# Substitutions in a minibinder against a Lacticaseibacillus MPN domain-containing protein

The target is an MPN domain-containing protein from Lacticaseibacillus.

Target sequence: MKTTIKVTQNAVMVTSVKLVQTKIPLSWAGVPILGELTATYVAQQIIGDDASESLLAMFLDTKNQVIAAQRVFIGTVNKALAAPREILQSALLCNAVSFIMAHNHPSGDCTPSDADRQQMQAMELAGNVVGIKMLDSLVVSPEDAYSIKSNAHMA

Starting minibinder sequence: SSFASLYSAFKGNSPESRAKALKFFRLAVKFIERYLEENKGSVDKEKLYSALIDFLKEKGLSEEELKELLRAIAPYIEFEIARILRRKV

Structure prediction before any mutation:
């Protein structure tokens, strides 16, 4: 939505806000996510061997095809709380119907921590409030994976 | 899960069945990558699928599991073939 405010001599400048959809280049654009196997494999290819923790959101259309993705390199401070606002903002801007979260464990052990599970619950709740369903949260490494929704290793 | 039921091809939702499904999915993708590299992007899909089937049987996938796996992941296999060919251009 575009709002333009004309500046007068004594007016404070008001920043207009325009919603701009920026397509992120993605070699995986259009990939059909057929289930945990496809989601896990794609997540592993994008972030699975990252040297530090990365958070990935894959945004899906009504045909479960990936229409956008967001990759965030997670810092050590407030990582559990930093993602919901930015992820859901991106989901809304790309008109996602659903999304899949993933992050990697550089250690190679994809067993989720209590913090990982709490982050998944918070993100799922926030998605439900805005009407965009989180289909799963995955923990990945090059040779292991864990689906939090299925509560199971997949490697 | 709201995903397609690929796991039905491996008869259950046990951790072992899920791990087997992922293992063979990864093997299929790696085989396709190797096949396309060896054929320099020249693709006869019928030959590729026949070779993939033989490969997966050799790795221990049963006829029933193979049939269900291929049916469930065919759209992804087609996407993956296109992605690999696009990357080599």
């Amino acid at each position: 939505m575009k709002t333009t405010i004309k500046v007068t001599q004594n007016a404070v400048m008001v920043t207009s806000v325009k919603l701009v959809q920026t397509k992120i280049p993605l070699s995986w654009a259009g990939v059909p996510i057929l289930g945990e196997l496809t989601a896990t494999y794609v997540a592993q290819q994008i972030i699975g061997d990252d040297a530090s923790e990365s958070l990935l959101a894959m945004f899906l259309d009504t045909k479960n095809q990936v229409i956008a993705a967001q990759r965030v390199f997670i810092g050590t401070v407030n990582k559990a709380l930093a993602a919901p606002r930015e992820i859901l903002q991106s989901a809304l801007l790309c008109n996602a119907v659903s999304f899949i979260m993933a992050h990697n464990h550089p250690s190679g052990d994809c067993t989720p921590s209590d913090a990982d599970r709490q982050q998944m619950q918070a993100m799922e709740l926030a998605g439900n409030v805005v009407g965009i369903k989180m289909l799963d949260s995955l923990v990945v490494s090059p040779e292991d994976a864990y689906s939090i929704k299925s509560n199971a290793h997949m490697a | 899960s709201s995903f397609a039921s690929l796991y039905s091809a491996f008869k259950g939702n046990s951790p072992e069945s899920r791990a087997k499904a992922l293992k063979f999915f990864r093997l299929a993708v790696k085989f396709i990558e190797r096949y396309l590299e060896e054929n320099k992007g020249s693709v006869d899909k019928e030959k590729l699928y026949s070779a993939l089937i033989d490969f997966l049987k050799e790795k221990g996938l049963s006829e029933e599991e193979l049939k269900e796996l291929l049916r469930a992941i065919a759209p992804y296999i087609e996407f993956e073939i296109a992605r690999i060919l696009r990357r080599k251009v």

All structures and binding outcomes described here are computational estimates, and none has been measured.

## S2E

The first mutant carries S2E in the binder's N-terminal loop, where the serine makes no lasting contact with the target. Predicted binding is essentially unchanged, and the starting design remains the baseline.

The glutamate finds no steady partner either. Elsewhere, binder R26 gains a hydrogen bond to the backbone of target P142 and a salt bridge with target E143, without evident benefit.

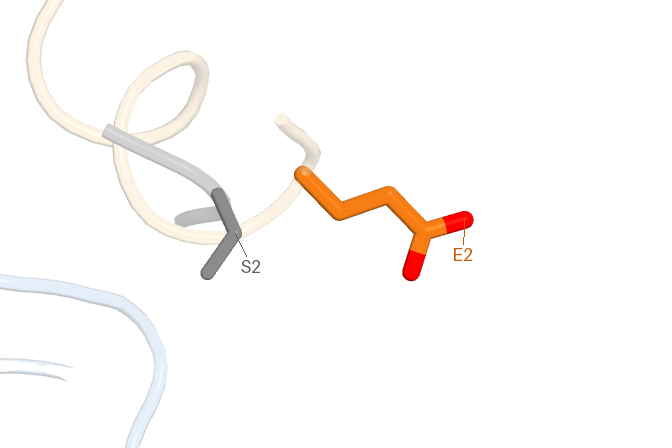
The S2E site, with no target residue near enough to draw; close-ups show the old side chain in gray, the new one in orange and target residues in blue. Here and below, any dashes link polar atoms that lie close in one sampled model; the discussion ignores those that don't recur across predictions.

## F3V

F3V replaces a phenylalanine in the same binder loop that rests against target I33, G35, E36, I100 and L135. Predicted affinity is lower, so F3 stays.

The mutant cannot be placed on the target with confidence. Valine is hydrophobic but short, and probably cannot span the largely nonpolar patch that the ring covers.

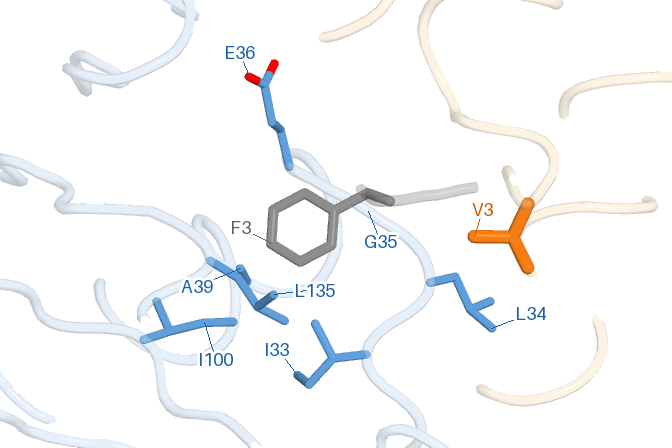
F3V with target I33, G35, E36, I100 and L135.

## F79P

Binder F79, in helix 3, lies across target W28, G30, V31 and P32. Substituting proline is predicted to destabilize the complex, and F79P is dropped.

No reliable binding mode emerges. Proline both removes the ring and lacks the backbone NH needed for helical hydrogen bonding, so the cost may come from a distorted helix as well as from lost contact.

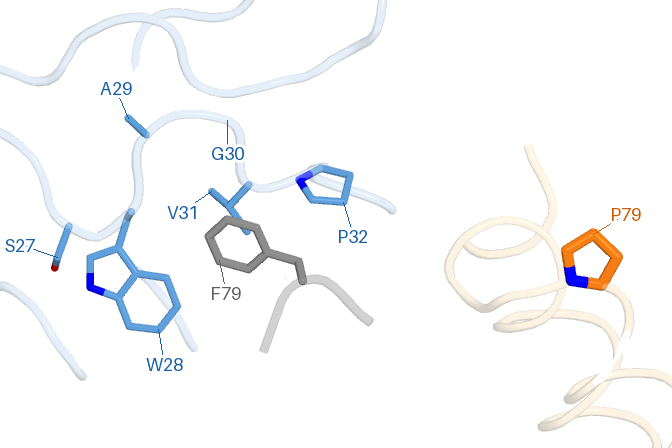
F79P beside the target segment from S27 to P32.

## Y76E

Y76E changes another residue of binder helix 3, a tyrosine that touches target V31 and T38. The mutant underperforms the baseline in silico and is set aside.

Its position on the target is uncertain. A plausible explanation is that glutamate brings a charge, which is costly to bury, to a mostly nonpolar surface better suited to a ring.

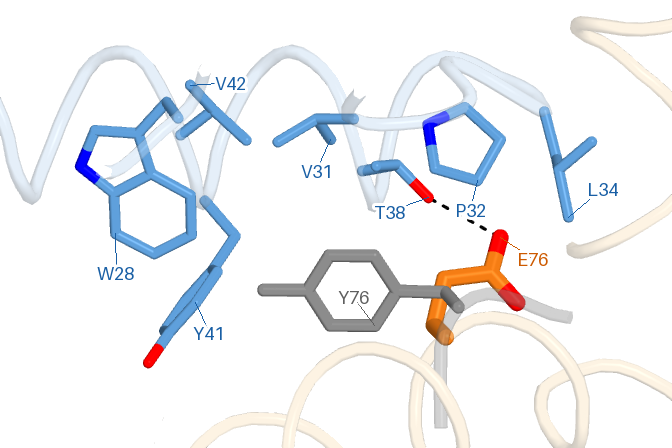
Y76E with nearby target residues, including W28, V31, L34 and T38.

## R26M

In binder helix 1, R26 leans on target Y41 and forms a hydrogen bond with target Q44. Predicted binding is weaker with R26M, and the arginine is retained.

The model settles on no dependable arrangement. Methionine keeps a long, flexible chain but has neither the charge nor the hydrogen-bond donors, which suggests that the polar tip matters near target Q44 and the acidic E143 and D144.

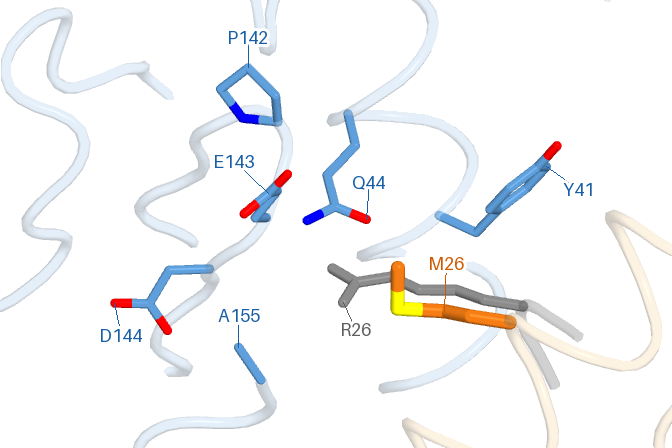
R26M with target Y41, Q44, P142, E143 and D144.

## Y7L + L22A + F79E

This mutant combines Y7L + L22A + F79E. In the baseline, binder loop residue Y7 contacts and hydrogen-bonds to target E36, binder L22 in helix 1 touches target L37 and T40, and binder F79 covers target W28 and G30 to P32. The result is a predicted loss, and none of the substitutions is kept.

The complex is not modelled with confidence. Losing a hydroxyl, shrinking a hydrophobic side chain and placing a charge by a nonpolar loop could each contribute, but their effects cannot be separated.

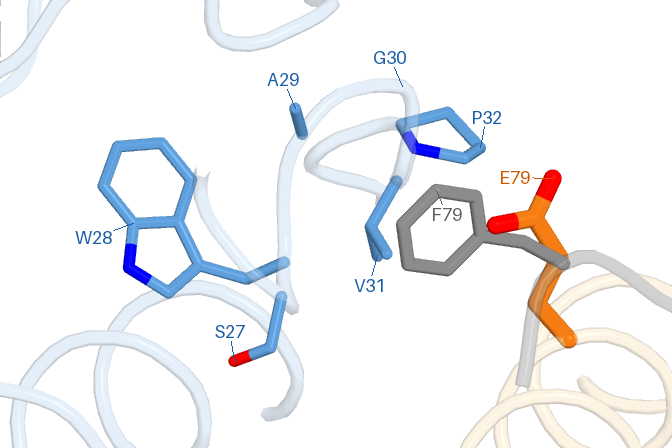
The F79E substitution of this mutant, with target W28, G30, V31 and P32.

## F25V + R26N + I73L

F25V + R26N + I73L alters binder helices 1 and 3. Binder F25 sits against target L37 and Y41, binder R26 engages target Y41 and Q44, and binder I73 only grazes target L34. Predicted affinity falls, leaving the baseline in place.

The docking is too uncertain to assign new contacts. Shortening both side chains that meet target Y41 is a likely cause, consistent with R26M, although no single substitution can be blamed.

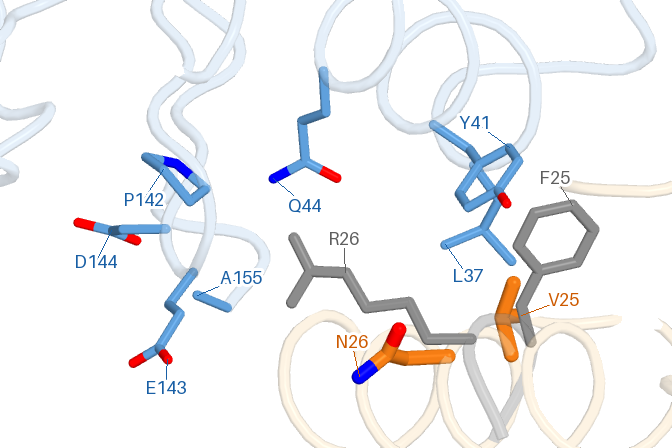
F25V and R26N with target L37, Y41, Q44 and E143.

## R83V

Binder R83, toward the end of helix 3, lies against target W28. R83V gives weaker predicted binding and is not carried forward.

No trustworthy pose is obtained. Arginine can lay its long chain and flat, charged tip along a tryptophan ring, whereas valine probably falls short and is also less favorable in a helix.

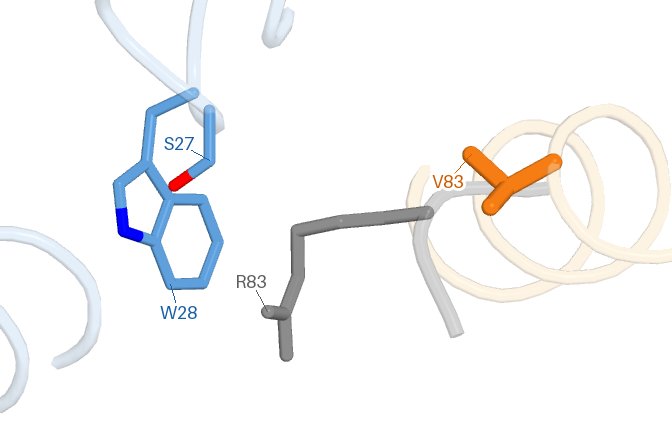
R83V with target S27 and W28.

## Y7W

Y7W exchanges the binder tyrosine that touches and hydrogen-bonds to target E36 for a larger aromatic residue. The mutant performs about as well as the baseline in silico, and Y7 is kept.

Its placement is unreliable, however, so the tie deserves caution. Tryptophan also offers a ring and a hydrogen-bond donor, but whether it uses them as tyrosine does is unresolved.

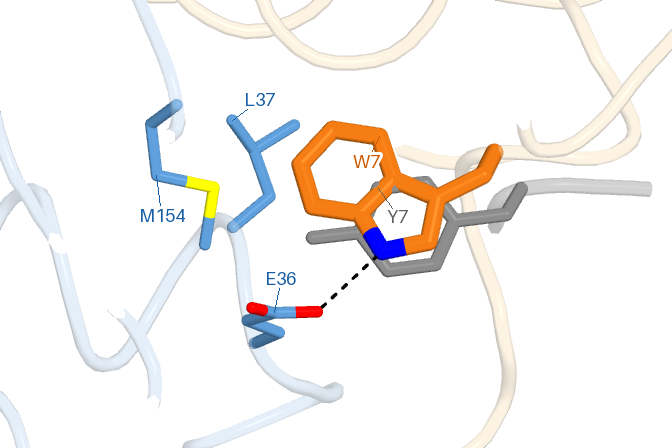
Y7W with target E36, L37 and M154.

## F3Y

F3Y adds a hydroxyl to the binder ring that contacts target I33, G35, E36, I100 and L135. Predicted binding is much stronger, and this mutant becomes the baseline.

The tyrosine keeps these contacts except I33, extends to target A39, D136 and K149, and forms a hydrogen bond with the backbone of target E36. Binder Y7 also picks up target M154, and binder P75 picks up target P32. The site appears to suit a ring that covers its nonpolar part while presenting a polar tip to nearby backbone and charged groups.

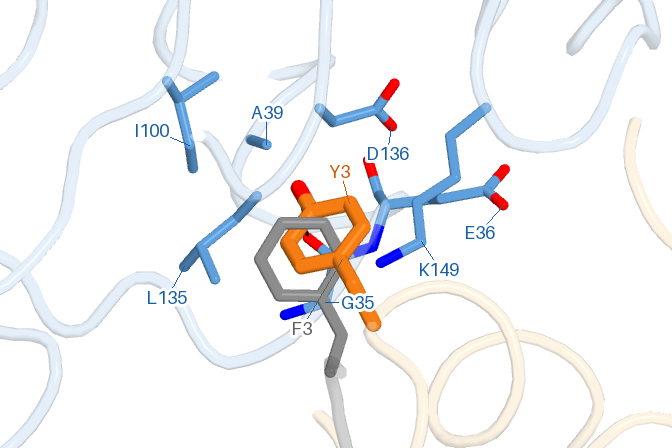
F3Y with target G35, E36, A39, I100, L135, D136 and K149.

## Y3N

Y3N replaces this binder tyrosine, with its backbone hydrogen bond and broad contact around target E36, I100 and L135, by a small polar residue. The substitution is predicted to destabilize the complex, so Y3 stays.

Asparagine merely brushes target L135, and binder Y7 loses its contact with target M154. Together with F3V, this suggests that neither polarity nor hydrophobicity is enough without the size of a ring.

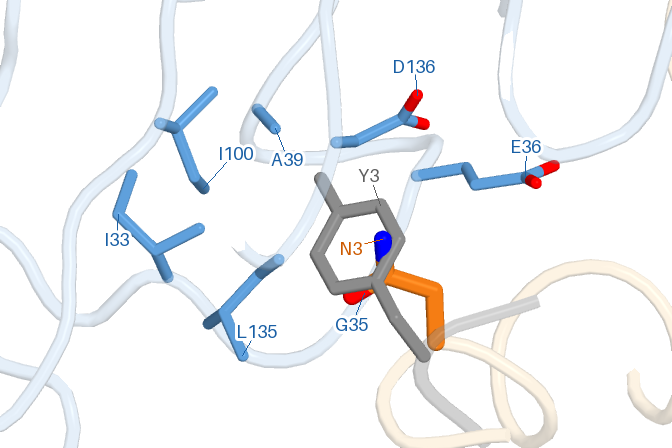
Y3N with target G35, E36, A39, I100, L135 and D136.

## L22F

L22F enlarges the residue in binder helix 1 that touches target L37 and T40. The outcome is a predicted gain, and the baseline now carries F3Y + L22F.

The phenylalanine contacts target Q44, D144, M154 and A155, reaching the target's C-terminal tail. This added surface probably outweighs the loss of the hydrogen bonds from binder Y3 to the target E36 backbone and from binder R26 to target Q44.

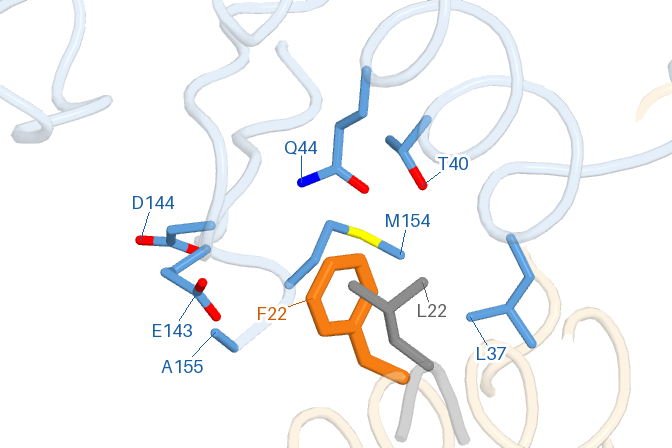
L22F with target L37, T40, Q44, D144, M154 and A155.

## I84V

I84V trims a side chain in binder helix 3 that has no consistent contact with the target. Predicted affinity is about the same, and the baseline stands.

Valine likewise stays out of the interface, which probably explains the tolerance. A hydrogen bond appears between the backbone of binder S2 and target N64, but brings no clear advantage.

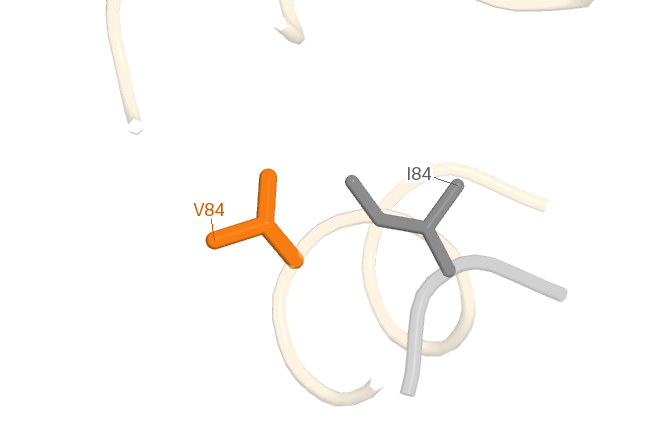
The I84V site, with no target residue close enough to show.

## R18Y + Y76H + F79S

The next mutant is R18Y + Y76H + F79S. Binder R18, in helix 1, forms a salt bridge with target E36, touches target A152 and hydrogen-bonds to the backbone of target H153. Binder Y76 now only skims target W28 and V31, while binder F79 still covers target W28 and G30 to P32. Predicted binding is far weaker, and the combination is discarded.

No credible binding mode is found. Removing a salt bridge on one helix while making the other helix's contact surface more polar may weaken both sides of the interface at once.

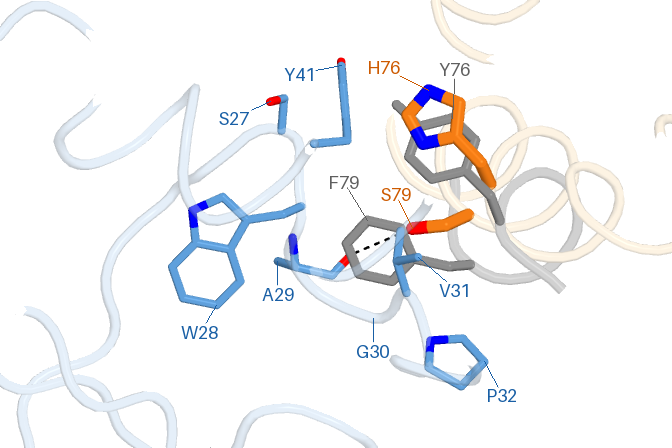
Y76H and F79S with target W28, G30, V31, P32 and Y41.

## K57R

K57R swaps one basic residue for another in binder helix 2, at a position with no steady target partner. There is no appreciable predicted gain or loss, so K57 remains.

The arginine does not engage the target either. Binder R18 loses its contacts with target A152 and H153, a distant change that suggests these particular contacts are not essential.

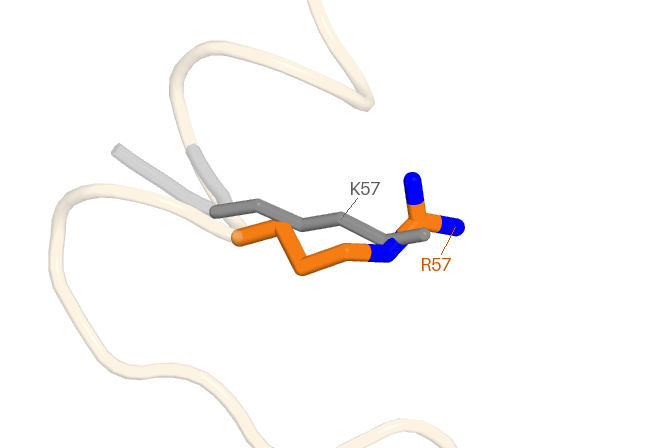
K57R, with no target residue within drawing range.

## R18Y

Here R18Y is made alone, replacing the binder arginine that pairs with target E36 and contacts target A152 and H153. It underperforms the baseline in silico and is not adopted.

The tyrosine lies against target E36, S150, A152 and M154, but forms neither the salt bridge nor the backbone hydrogen bond. Binder F22 shifts, gaining target T40 and Y41 and losing A155. Ring contact apparently does not make up for the charge pairing. The predicted loss is smaller than with R18Y + Y76H + F79S, implying that at least one of those helix 3 substitutions adds a cost.

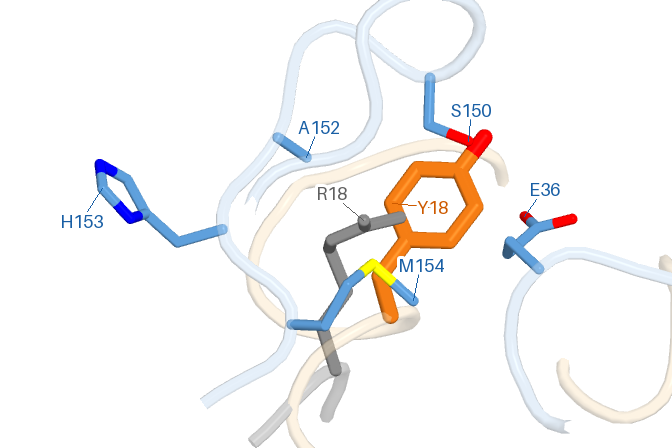
R18Y with target E36, S150, A152, H153 and M154.

## A9Q + F79V + E80N

In A9Q + F79V + E80N, only binder F79 has an established contact, with target W28, G30, V31 and P32. Binder A9, in the N-terminal loop, and binder E80, in helix 3, have none. Predicted affinity is higher, and the mutant becomes the baseline with all three substitutions.

Binder V79 keeps target G30 and V31, binder N80 touches target S27 and hydrogen-bonds to its backbone, and binder Q9 has no steady partner. Binder F25 and V29 now reach target W28, and binder Y76 reaches target S27, while binder Y3 loses target K149 and binder P75 loses target L34. A smaller but still nonpolar residue at position 79 may let W28 settle against helix 1, with N80 securing the adjacent backbone. No substitution is tested alone, so the gain belongs to the set.

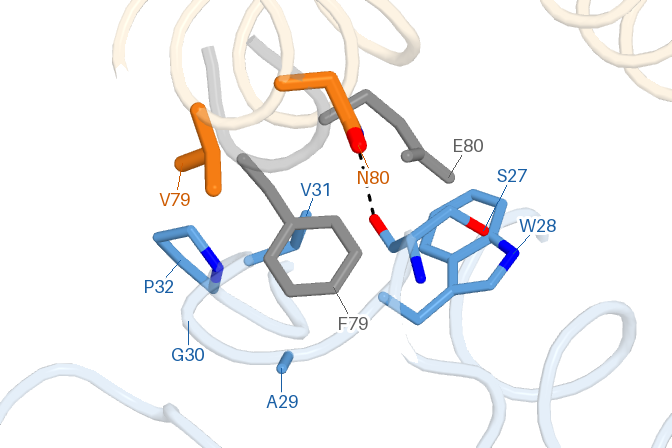
F79V and E80N with target S27, W28, G30, V31 and P32.

## The resulting design

The best design overall carries F3Y + A9Q + L22F + F79V + E80N. Its predicted binding is much stronger than that of the starting design, and its interface is modelled with confidence.

Final sequence: SSYASLYSQFKGNSPESRAKAFKFFRLAVKFIERYLEENKGSVDKEKLYSALIDFLKEKGLSEEELKELLRAIAPYIEVNIARILRRKV

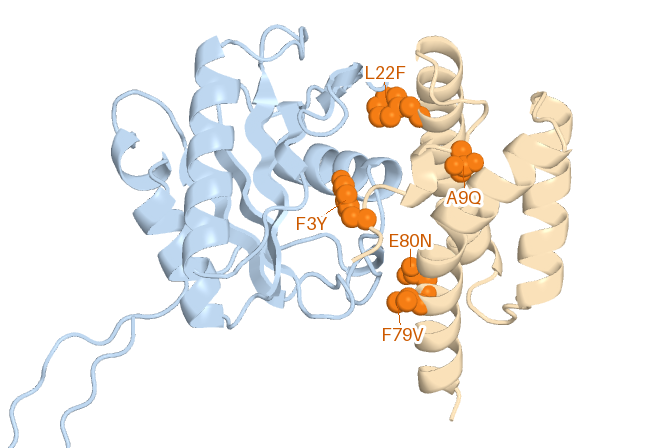
The whole final complex, with the target in pale blue, the binder in pale orange and the side chains that differ from the start as orange spheres.

## What the target wants from a binder

The predictions favor an aromatic residue at binder position 3, with tyrosine the best of those tried. In the final model it covers target I33 to E36, A39, I100 and L135 and hydrogen-bonds to target D136. Its hydrogen-bond partner varies between models, so the ring with a polar tip is a firmer lesson than any one bond.

Along binder helix 1, the predictions favor a hydrophobic face flanked by arginines. F22, preferred to leucine, spans target L37, T40, Q44 and M154, while F25 and V29 meet target W28 and Y41. R26 rests on target Y41, bonds to the P142 backbone and pairs with E143. R18 contacts target A152 and the H153 backbone, although its earlier salt bridge with E36 is absent from the final model.

Binder helix 3 covers target S27 to P32. Here the favored arrangement has P75, Y76 and V79 on the nonpolar surface, with N80 and R83 hydrogen-bonding to the backbones of target S27 and A29, respectively. Position 79 need not be aromatic, at least alongside Q9 and N80.

The predictions argue against small residues at binder position 3, glutamate at 76, proline at 79 and the tested replacements of R18, R26 and R83. Polar or charged residues at 79 are also suspect, though they appear only in combinations. The substitutions at binder positions 2, 57 and 84, which make no steady side-chain contact with the target, leave predicted binding much as it is.